# Exploring a minibinder's interface with a Legionella protein

The starting design is a 68-residue minibinder that lays three strands against a DUF3757 domain-containing protein from Legionella. It meets mostly loops on the target, using a mix of aromatic and charged side chains, while its second helix reaches a target glutamine.

Target sequence: MCNWDRIIGLALMGFSAFLQAKTYIPQCPKEINTLERIQTSPDGWETLSGIKNNYLGNVSFYSGHPKGQASLKPNRINKKKAEWKFSPHDTIYIVCHYNQTGIELTQQLPQKTKGCTVIFNPNAKGPYGFLPQKITCNQ

Starting binder: MSLLDRIRRAREDNKVQLGTRRKELPDGTVEYHVSWWAYDDDTDEFIDNDIPVKVSLEELLEAKAAVQ

This is the structural model for those sequences.
């Protein structure tokens, strides 16, 4: 009986230590699957639904919700990376953009995030430049 | 050359991305600033407007429409 309670207590302390991790690294999914459907079928035509595998093509950061369209220009951008430094007063959203679809993924970053860097794959290009390979953010 | 002309010219060759910022000055006046950048396939480099351009609200809305 007593050994069981001590085992549970140790597991909780270990879990609390993981919760003290200070780094958040947002991960845009490298690909998403989409099902394309026409909104209204034209008279006299049959539609065939398309299935696509859409690959991550770009990463952007917004001050405020992306519906406000306040995208941030990177402080530095070249073939290898793009870097953003954020104002402490901004609430930052990351946006994941996918090739061949208008579907985007977004989430709010932790309020303490000071900046983010997107590392590019130098061997893969899309319409926005080199494809994102890794995202790192610091607090 | 106007901001809109610069955006349109860059867009002919490349996908243009737009940055916007609203800035409230200490005296309560509001400024709007527009930046843009694009990947240039010909040079394999990013090009941009080095310095954000102060614009009217009307020009800001026109720039947003131009990159959609």
């Amino acid at each position: 009986m007593c050994n069981w309670d001590r085992i549970i207590g140790l597991a909780l302390m270990g879990f609390s230590a993981f919760l003290q991790a200070k780094t958040y690294i947002p991960q845009c999914p490298k690909e998403i699957n989409t099902l394309e459907r026409i909104q209204t079928s034209p008279d006299g035509w049959e539609t065939l639904s398309g299935i696509k595998n859409n690959y991550l093509g770009n990463v952007s950061f917004y001050s405020g919700h992306p519906k406000g369209q306040a995208s941030l220009k990177p402080n530095r951008i070249n073939k290898k990376k793009a870097e953003w430094k954020f104002s402490p007063h901004d609430t930052i959203y990351i946006v994941c953009h996918y090739n061949q679809t208008g579907i985007e993924l977004t989430q709010q970053l932790p309020q303490k995030t000071k900046g983010c860097t997107v590392i590019f794959n130098p061997n893969a290009k899309g319409p926005y430049g080199f494809l994102p390979q890794k995202i790192t953010c610091n607090q | 050359m106007s901001l809109l002309d610069r955006i349109r010219r860059a867009r002919e060759d490349n996908k243009v991305q737009l940055g916007t910022r609203r800035k409230e000055l200490p005296d309560g006046t509001v400024e709007y600033h527009v930046s843009w950048w694009a990947y240039d396939d010909d040079t394999d480099e990013f090009i941009d407007n080095d310095i954000p351009v102060k614009v009217s609200l009307e020009e800001l809305l026109e720039a947003k429409a131009a990159v959609q």

All structures and changes in binding described here come from computation, not measurement. Every replacement is made in the binder, and each mutant is compared with the parent sequence, the best design up to that point.

## 1. Lys15, Gln17 and Leu18

What happens with leucine in place of Lys15, histidine in place of Gln17 and lysine in place of Leu18? Lys15 rests on target Pro127 and Tyr128, Gln17 touches target Tyr128 and hydrogen-bonds to Asn58, and Leu18 grazes target Ser71.

Prediction: Binding is expected to weaken. The mutant cannot be placed reliably on the target, so the cause stays open.

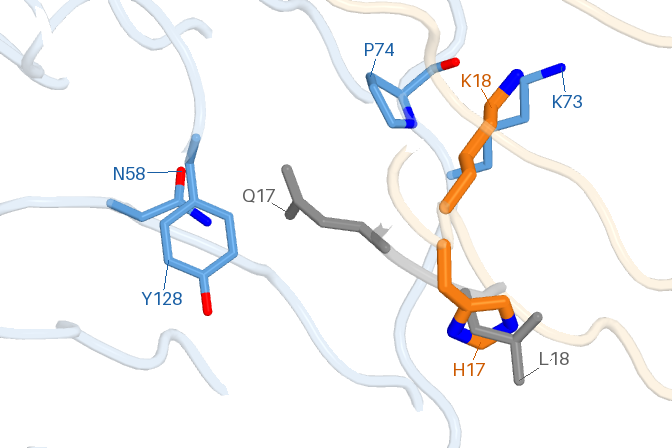
Lys18 and His17 overlaid on the parent pose near target Asn58, Lys73 and Tyr128, with old side chains gray, new ones orange and target residues blue. The close-ups each come from a single predicted structure, whose polar contacts are dashed; the text counts only contacts that most of the models share.

## 2. Leu18, Asp44 and Lys64

How does the binder fare with phenylalanine in place of both Leu18 and Lys64, and lysine in place of Asp44? Asp44 forms salt bridges with target Lys79 and Lys125. Leu18 brushes target Ser71, and Lys64 meets target Gln69.

Prediction: The replacements are expected to hurt. No dependable structure emerges, but a positive charge facing two lysines is a plausible liability.

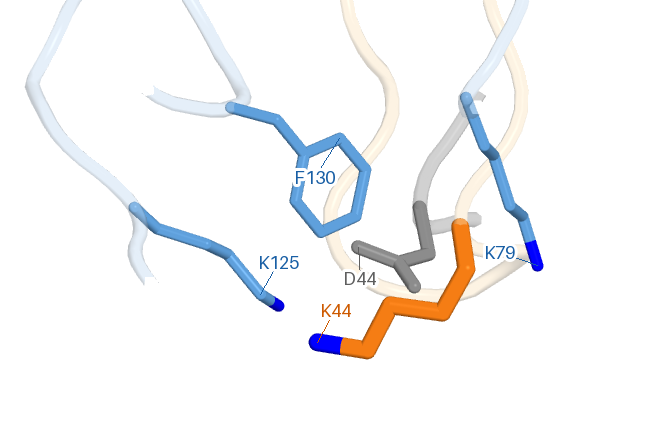
Lysine in place of Asp44, overlaid on the parent pose beside target Lys79 and Lys125.

## 3. Thr20, Asp48 and Lys64

What about methionine in place of Thr20, leucine in place of Asp48 and glutamate in place of Lys64? Thr20 shares a backbone hydrogen bond with target Ser71, Asp48 pairs with target Lys73, and Lys64 touches target Gln69.

Prediction: Predicted binding is reduced. The new contacts are uncertain, though leucine's inability to keep the salt bridge may contribute.

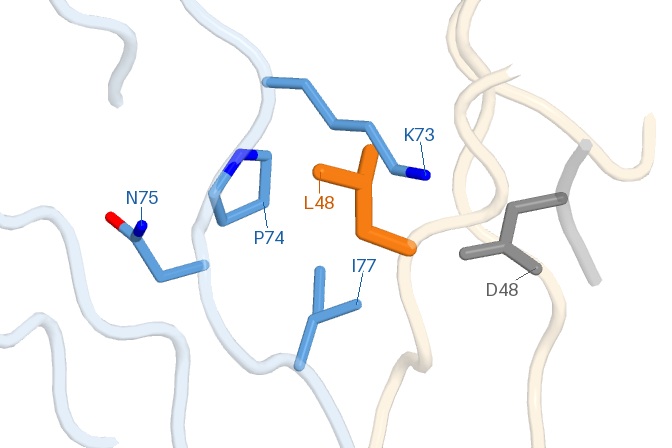
Leucine in place of Asp48, overlaid on the parent pose near target Lys73 and Pro74.

## 4. Tyr39 and Phe46

What follows from serine in place of Tyr39 and methionine in place of Phe46? Tyr39 lies against target Lys125, Tyr128, Gly129 and Phe130, and Phe46 against target Ile77, Asn78 and Phe120.

Prediction: The pair is expected to reduce affinity. The binder's placement is unresolved, but removing both rings probably sacrifices packing.

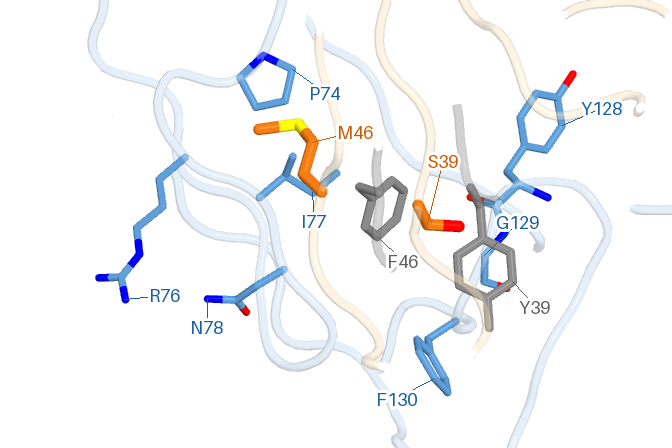
Ser39 and Met46 overlaid on the parent pose near target Ile77, Asn78, Tyr128 and Phe130.

## 5. Lys15, Gln17 and Asp48

How do glutamate in place of Lys15, isoleucine in place of Gln17 and alanine in place of Asp48 perform? The original residues contact target Pro127 and Tyr128, Asn58 and Tyr128, and Lys73, respectively.

Prediction: Computed binding declines, with no trustworthy pose. Giving up a side-chain hydrogen bond and a salt bridge could account for it.

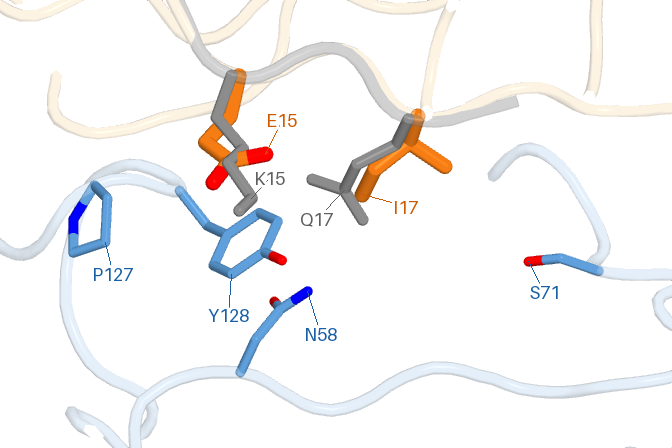
Glu15 and Ile17 overlaid on the parent pose near target Asn58, Pro127 and Tyr128.

## 6. Gly19, Thr20 and Tyr39

What comes of tryptophan in place of Gly19, valine in place of Thr20 and glutamate in place of Tyr39? Gly19 skims target Ser71 and Lys73, Thr20 bonds to that serine's backbone, and Tyr39 leans on the target loop around Tyr128.

Prediction: This mutant is expected to bind less well. Its geometry is uncertain, leaving crowding by tryptophan and loss of the tyrosine ring as possible causes.

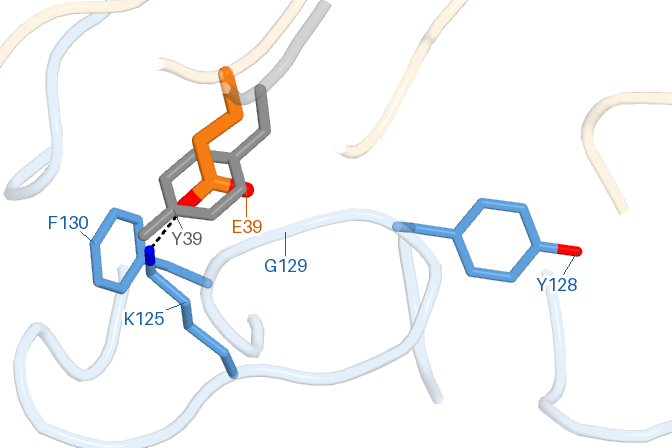
Glutamate in place of Tyr39, with target Lys125, Tyr128 and Phe130.

## 7. Tyr39 and Phe46

What if serine in place of Tyr39 comes with arginine in place of Phe46? The old rings cover the target patches around Phe130 and Ile77, respectively.

Prediction: Predicted affinity falls, and no clear pose appears. As with mutant 4, lost aromatic packing is a reasonable guess.

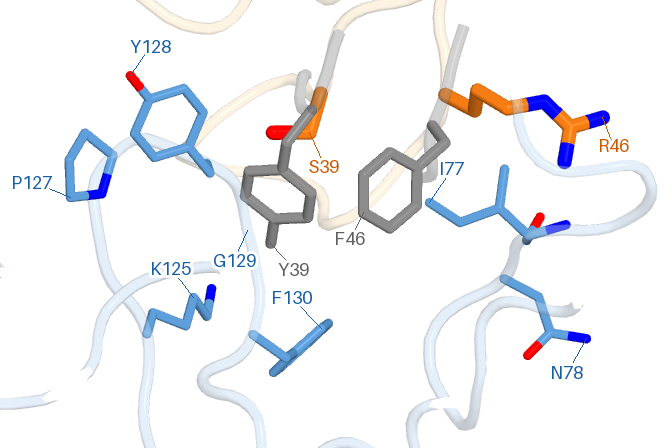
Ser39 and Arg46 overlaid on the parent pose near target Ile77, Lys125 and Phe130.

## 8. Tyr39

What does valine in place of Tyr39 do alone? The tyrosine spans target Lys125, Tyr128, Gly129 and Phe130.

Prediction: Valine is expected to hurt. Its contacts cannot be assigned, but the single replacement suggests that a short, branched side chain lacks the reach or flat surface this site needs.

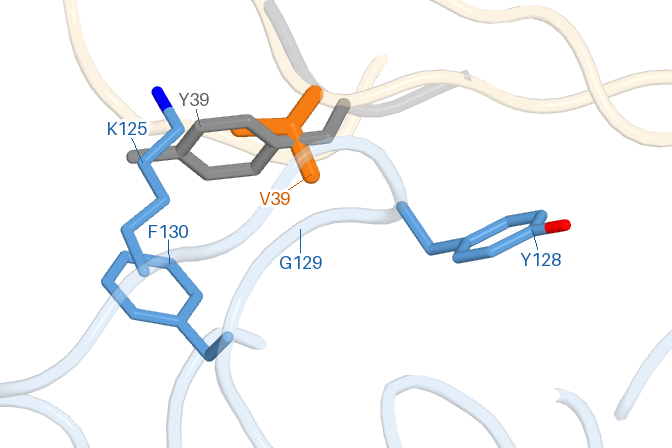
Valine in place of Tyr39, with target Lys125, Tyr128 and Phe130.

## 9. Phe46, Lys64 and Gln68

What results from alanine in place of Phe46, glutamate in place of Lys64 and arginine in place of Gln68? Phe46 contacts target Ile77, Asn78 and Phe120, Lys64 meets target Gln69, and Gln68 has no consistent partner.

Prediction: Modelled binding weakens, without a reliable structure. Trimming away the phenyl ring is one suspect among the three replacements.

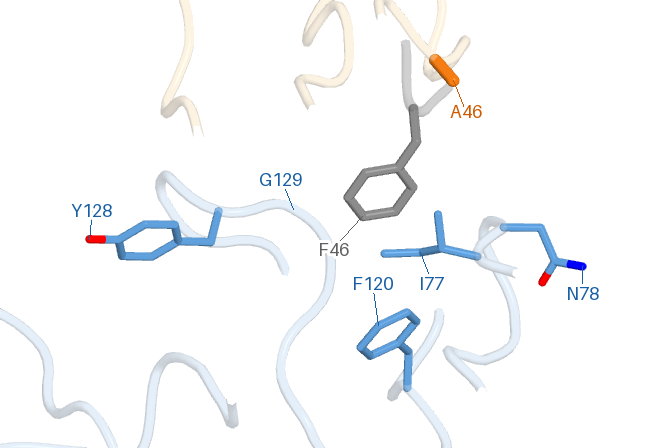
Alanine in place of Phe46, overlaid on the parent pose near target Ile77, Asn78 and Phe120.

## 10. Leu18

Does phenylalanine in place of Leu18 make a difference? The leucine lightly touches target Ser71.

Prediction: Predicted binding is essentially unchanged, and the starting design remains the parent sequence. The pose is too uncertain to show what the ring does.

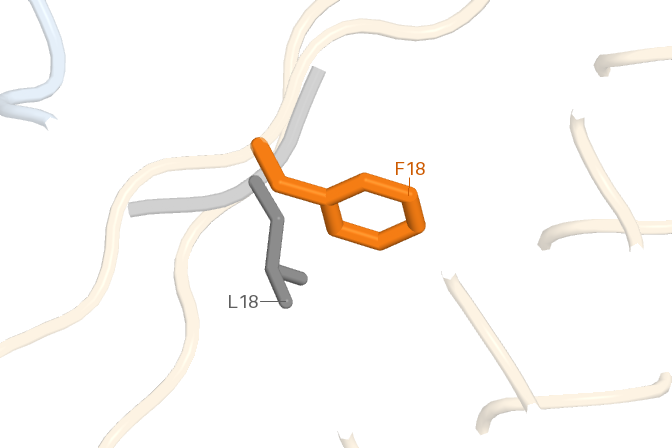
Phenylalanine in place of Leu18, with no target residue close enough to draw.

## 11. Thr20, Trp37 and Lys64

What about valine in place of Thr20, tyrosine in place of Trp37 and arginine in place of Lys64? Thr20 bonds to the backbone of target Ser71, Trp37 rests on target Lys73 and Pro74, and Lys64 touches target Gln69.

Prediction: The modelled interface improves, and this mutant becomes the parent sequence. Val20 keeps the backbone bond and adds packing on target Gln69 and Ala70. Tyr37 retains the tryptophan's partners and reaches target Ile77. Arg64 hydrogen-bonds to target Gln69 and Ser71, probably helped by its broad, donor-rich tip.

Elsewhere, binder Leu60 gains contact with target Gln69, while binder Ser35 and Asn49 let go of target Lys73. Any of the three replacements could drive the gain.

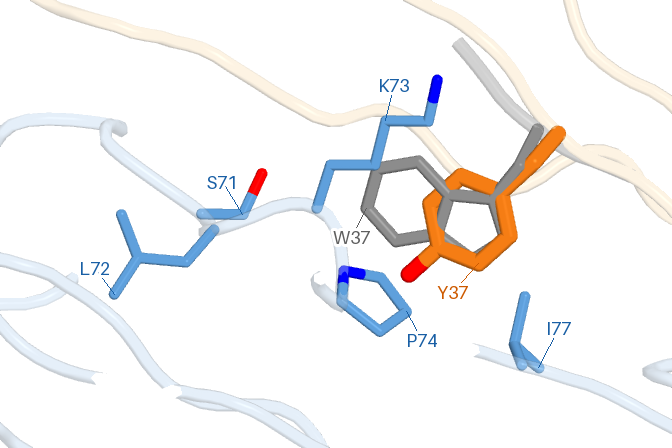
Tyrosine in place of Trp37, with target Lys73, Pro74 and Ile77.

## 12. Gly19, Phe46 and Asp48

How do leucine in place of Gly19, tyrosine in place of Phe46 and asparagine in place of Asp48 fare? Gly19 grazes target Ser71 and Lys73, Phe46 sits on target Ile77 and Asn78, and Asp48 pairs with target Lys73.

Prediction: Predicted binding is sharply reduced, and the binder has no settled placement. Added bulk at 19 or 46, or the missing charge at 48, may be responsible.

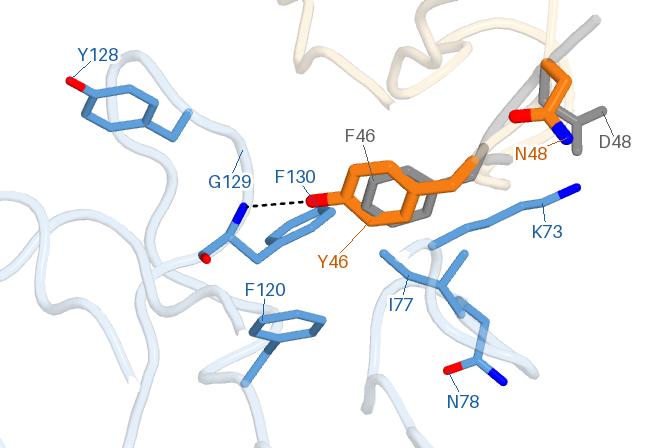
The replacements Tyr46 and Asn48, with target Lys73, Ile77 and Asn78.

## 13. Leu18

What is the effect of tyrosine in place of Leu18? In the current parent sequence, the leucine's backbone hydrogen-bonds to target Ser71.

Prediction: Tyrosine is expected to reduce affinity greatly. There are no dependable contacts to explain why, and the similar phenylalanine is about neutral in the starting design.

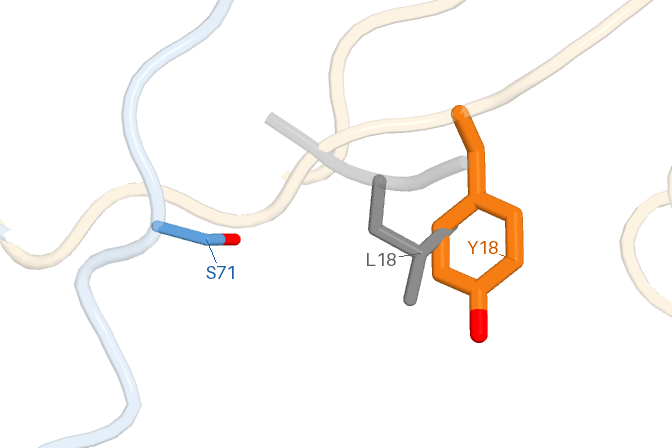
Tyrosine in place of Leu18, overlaid on the parent pose beside target Ser71.

## 14. Lys15 and Gln68

What happens with alanine in place of Lys15 and arginine in place of Gln68? Lys15 lies against target Pro127 and Tyr128, sharing a backbone hydrogen bond with the proline. Gln68 makes no lasting contact.

Prediction: The pair is expected to enhance affinity, and both are carried forward. Ala15 touches target Gly129, while Arg68 hydrogen-bonds to the backbone of target Thr101 and rests on Gly102 and Tyr128. Binder Tyr32 and Leu57 join in around target Gln69, though binder Gln17, Val20 and Tyr39 shed some packing.

Arginine's reach may anchor the chain's end, but it is never tested alone and does not rescue mutant 9.

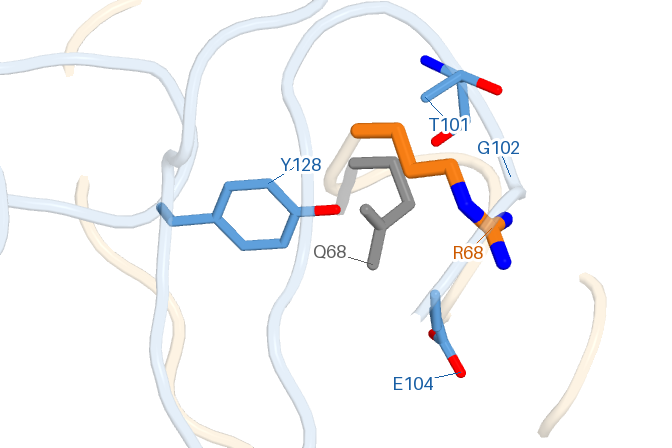
Arginine in place of Gln68 near target Thr101, Gly102 and Tyr128, with the old binder overlaid on the new pose.

## 15. Tyr39

What does phenylalanine in place of Tyr39 change? The tyrosine now rests on target Phe130.

Prediction: Removing the hydroxyl is expected to help, giving a new parent sequence. Phe39 contacts target Lys79 as well as Phe130. Binder Asp44 gains a backbone hydrogen bond with target Lys79, binder Glu45 a salt bridge with target Arg76, and binder Arg22 contact with target Gly68. Some contacts at binder positions 15, 18 and 46 disappear. The plain ring plausibly fits better against the lysine's hydrocarbon stem.

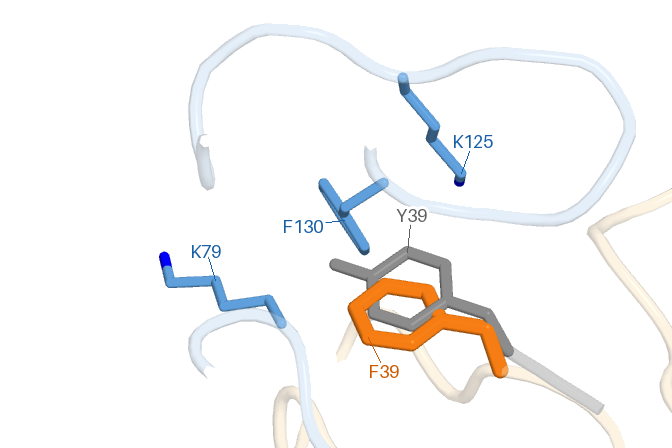
Phenylalanine in place of Tyr39, with target Lys79, Lys125 and Phe130.

## 16. Ala15, Tyr37 and Phe39

What follows from valine in place of Ala15, phenylalanine in place of Tyr37 and tyrosine in place of Phe39? Ala15 skims the target loop around Tyr128. Tyr37 covers target Lys73, Pro74 and Ile77, and Phe39 meets target Lys79 and Phe130.

Prediction: The modelled interface deteriorates. Val15 remains peripheral and Phe37 keeps the same partners, but Tyr39 trades target Lys79 for Lys125. Hydrogen bonds also shift around binder residues 14 to 17. Restoring the hydroxyl at 39 likely contributes, given mutant 15.

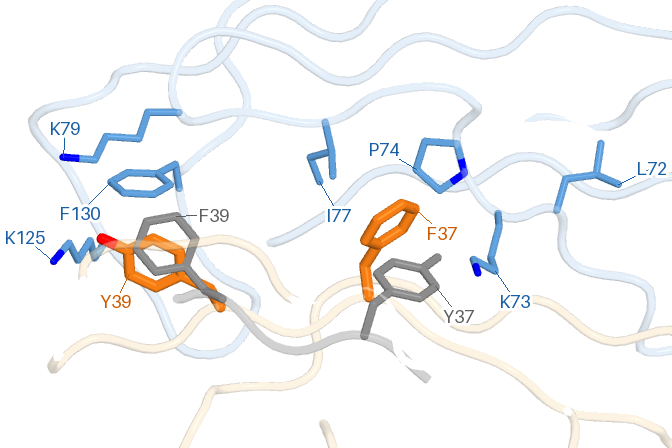
The replacements Phe37 and Tyr39, with target Lys73, Ile77, Lys79 and Phe130.

## 17. Val20 and Tyr37

What about alanine in place of Val20 and phenylalanine in place of Tyr37? Val20 touches target Gln69 and bonds to Ser71, while Tyr37 lies across target Lys73, Pro74 and Ile77.

Prediction: Computed binding drops steeply. Ala20 still bonds to target Ser71 but loses Gln69, and Phe37 loses target Ile77. Binder Glu45 gives up its salt bridge, although binder Tyr32 gains a hydrogen bond to target Gly68. Thinner packing may explain the drop, but neither replacement is isolated.

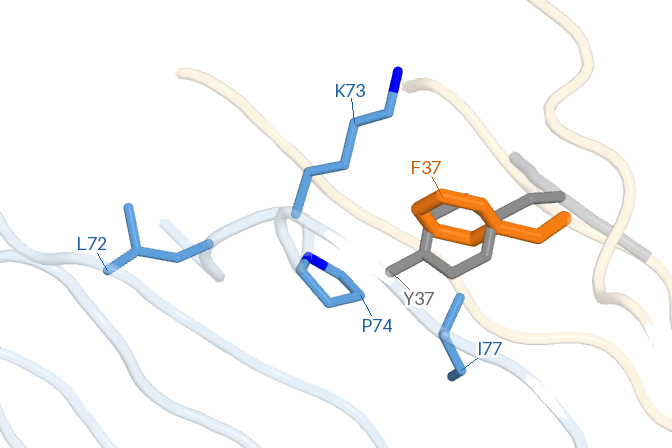
Phenylalanine in place of Tyr37, with target Lys73, Pro74 and Ile77.

## What this target wants

The best design is mutant 15, predicted to bind far better than the start, with a confidently modelled interface. It carries Ala15, Val20, Tyr37, Phe39, Arg64 and Arg68.

Final binder: MSLLDRIRRAREDNAVQLGVRRKELPDGTVEYHVSWYAFDDDTDEFIDNDIPVKVSLEELLEARAAVR

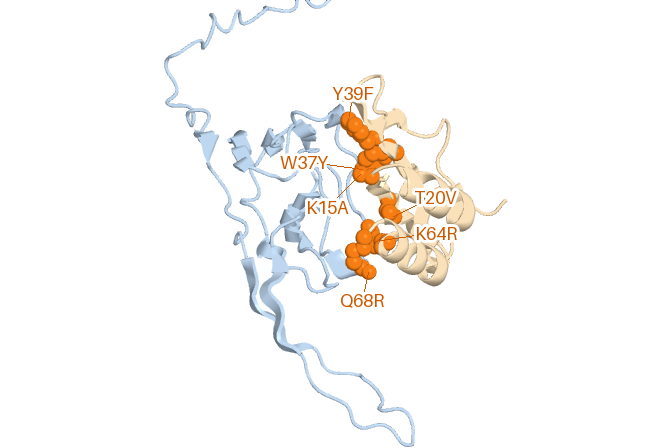
The final complex, with the target pale blue, the binder pale orange and side chains that differ from the start as orange spheres.

The predictions favor an aromatic center on the binder: Tyr37 over target Lys73, Pro74 and Ile77, Phe39 against target Lys79 and Phe130, and Phe46 on target Ile77. The evidence is cleanest at 39, where phenylalanine outperforms tyrosine and valine falls short of it. Backbone hydrogen bonds tie binder positions 20, 44 and 46 to the target.

Around that center, the favored design matches positive charges with acids: binder Asp41, Asp44, Glu45 and Asp48 pair with target Lys125, Lys79, Arg76 and Lys73, respectively. It also sets hydrophobic Val20 against target Gln69, with long arginines at 64 and 68 reaching target Gln69 and Tyr128.

The predictions argue against losing the ring at 39 or putting tyrosine at 18. More tentatively, since these replacements come in groups, they disfavor removing Phe46, losing the acids at 44 and 48, enlarging Gly19 and shrinking Val20.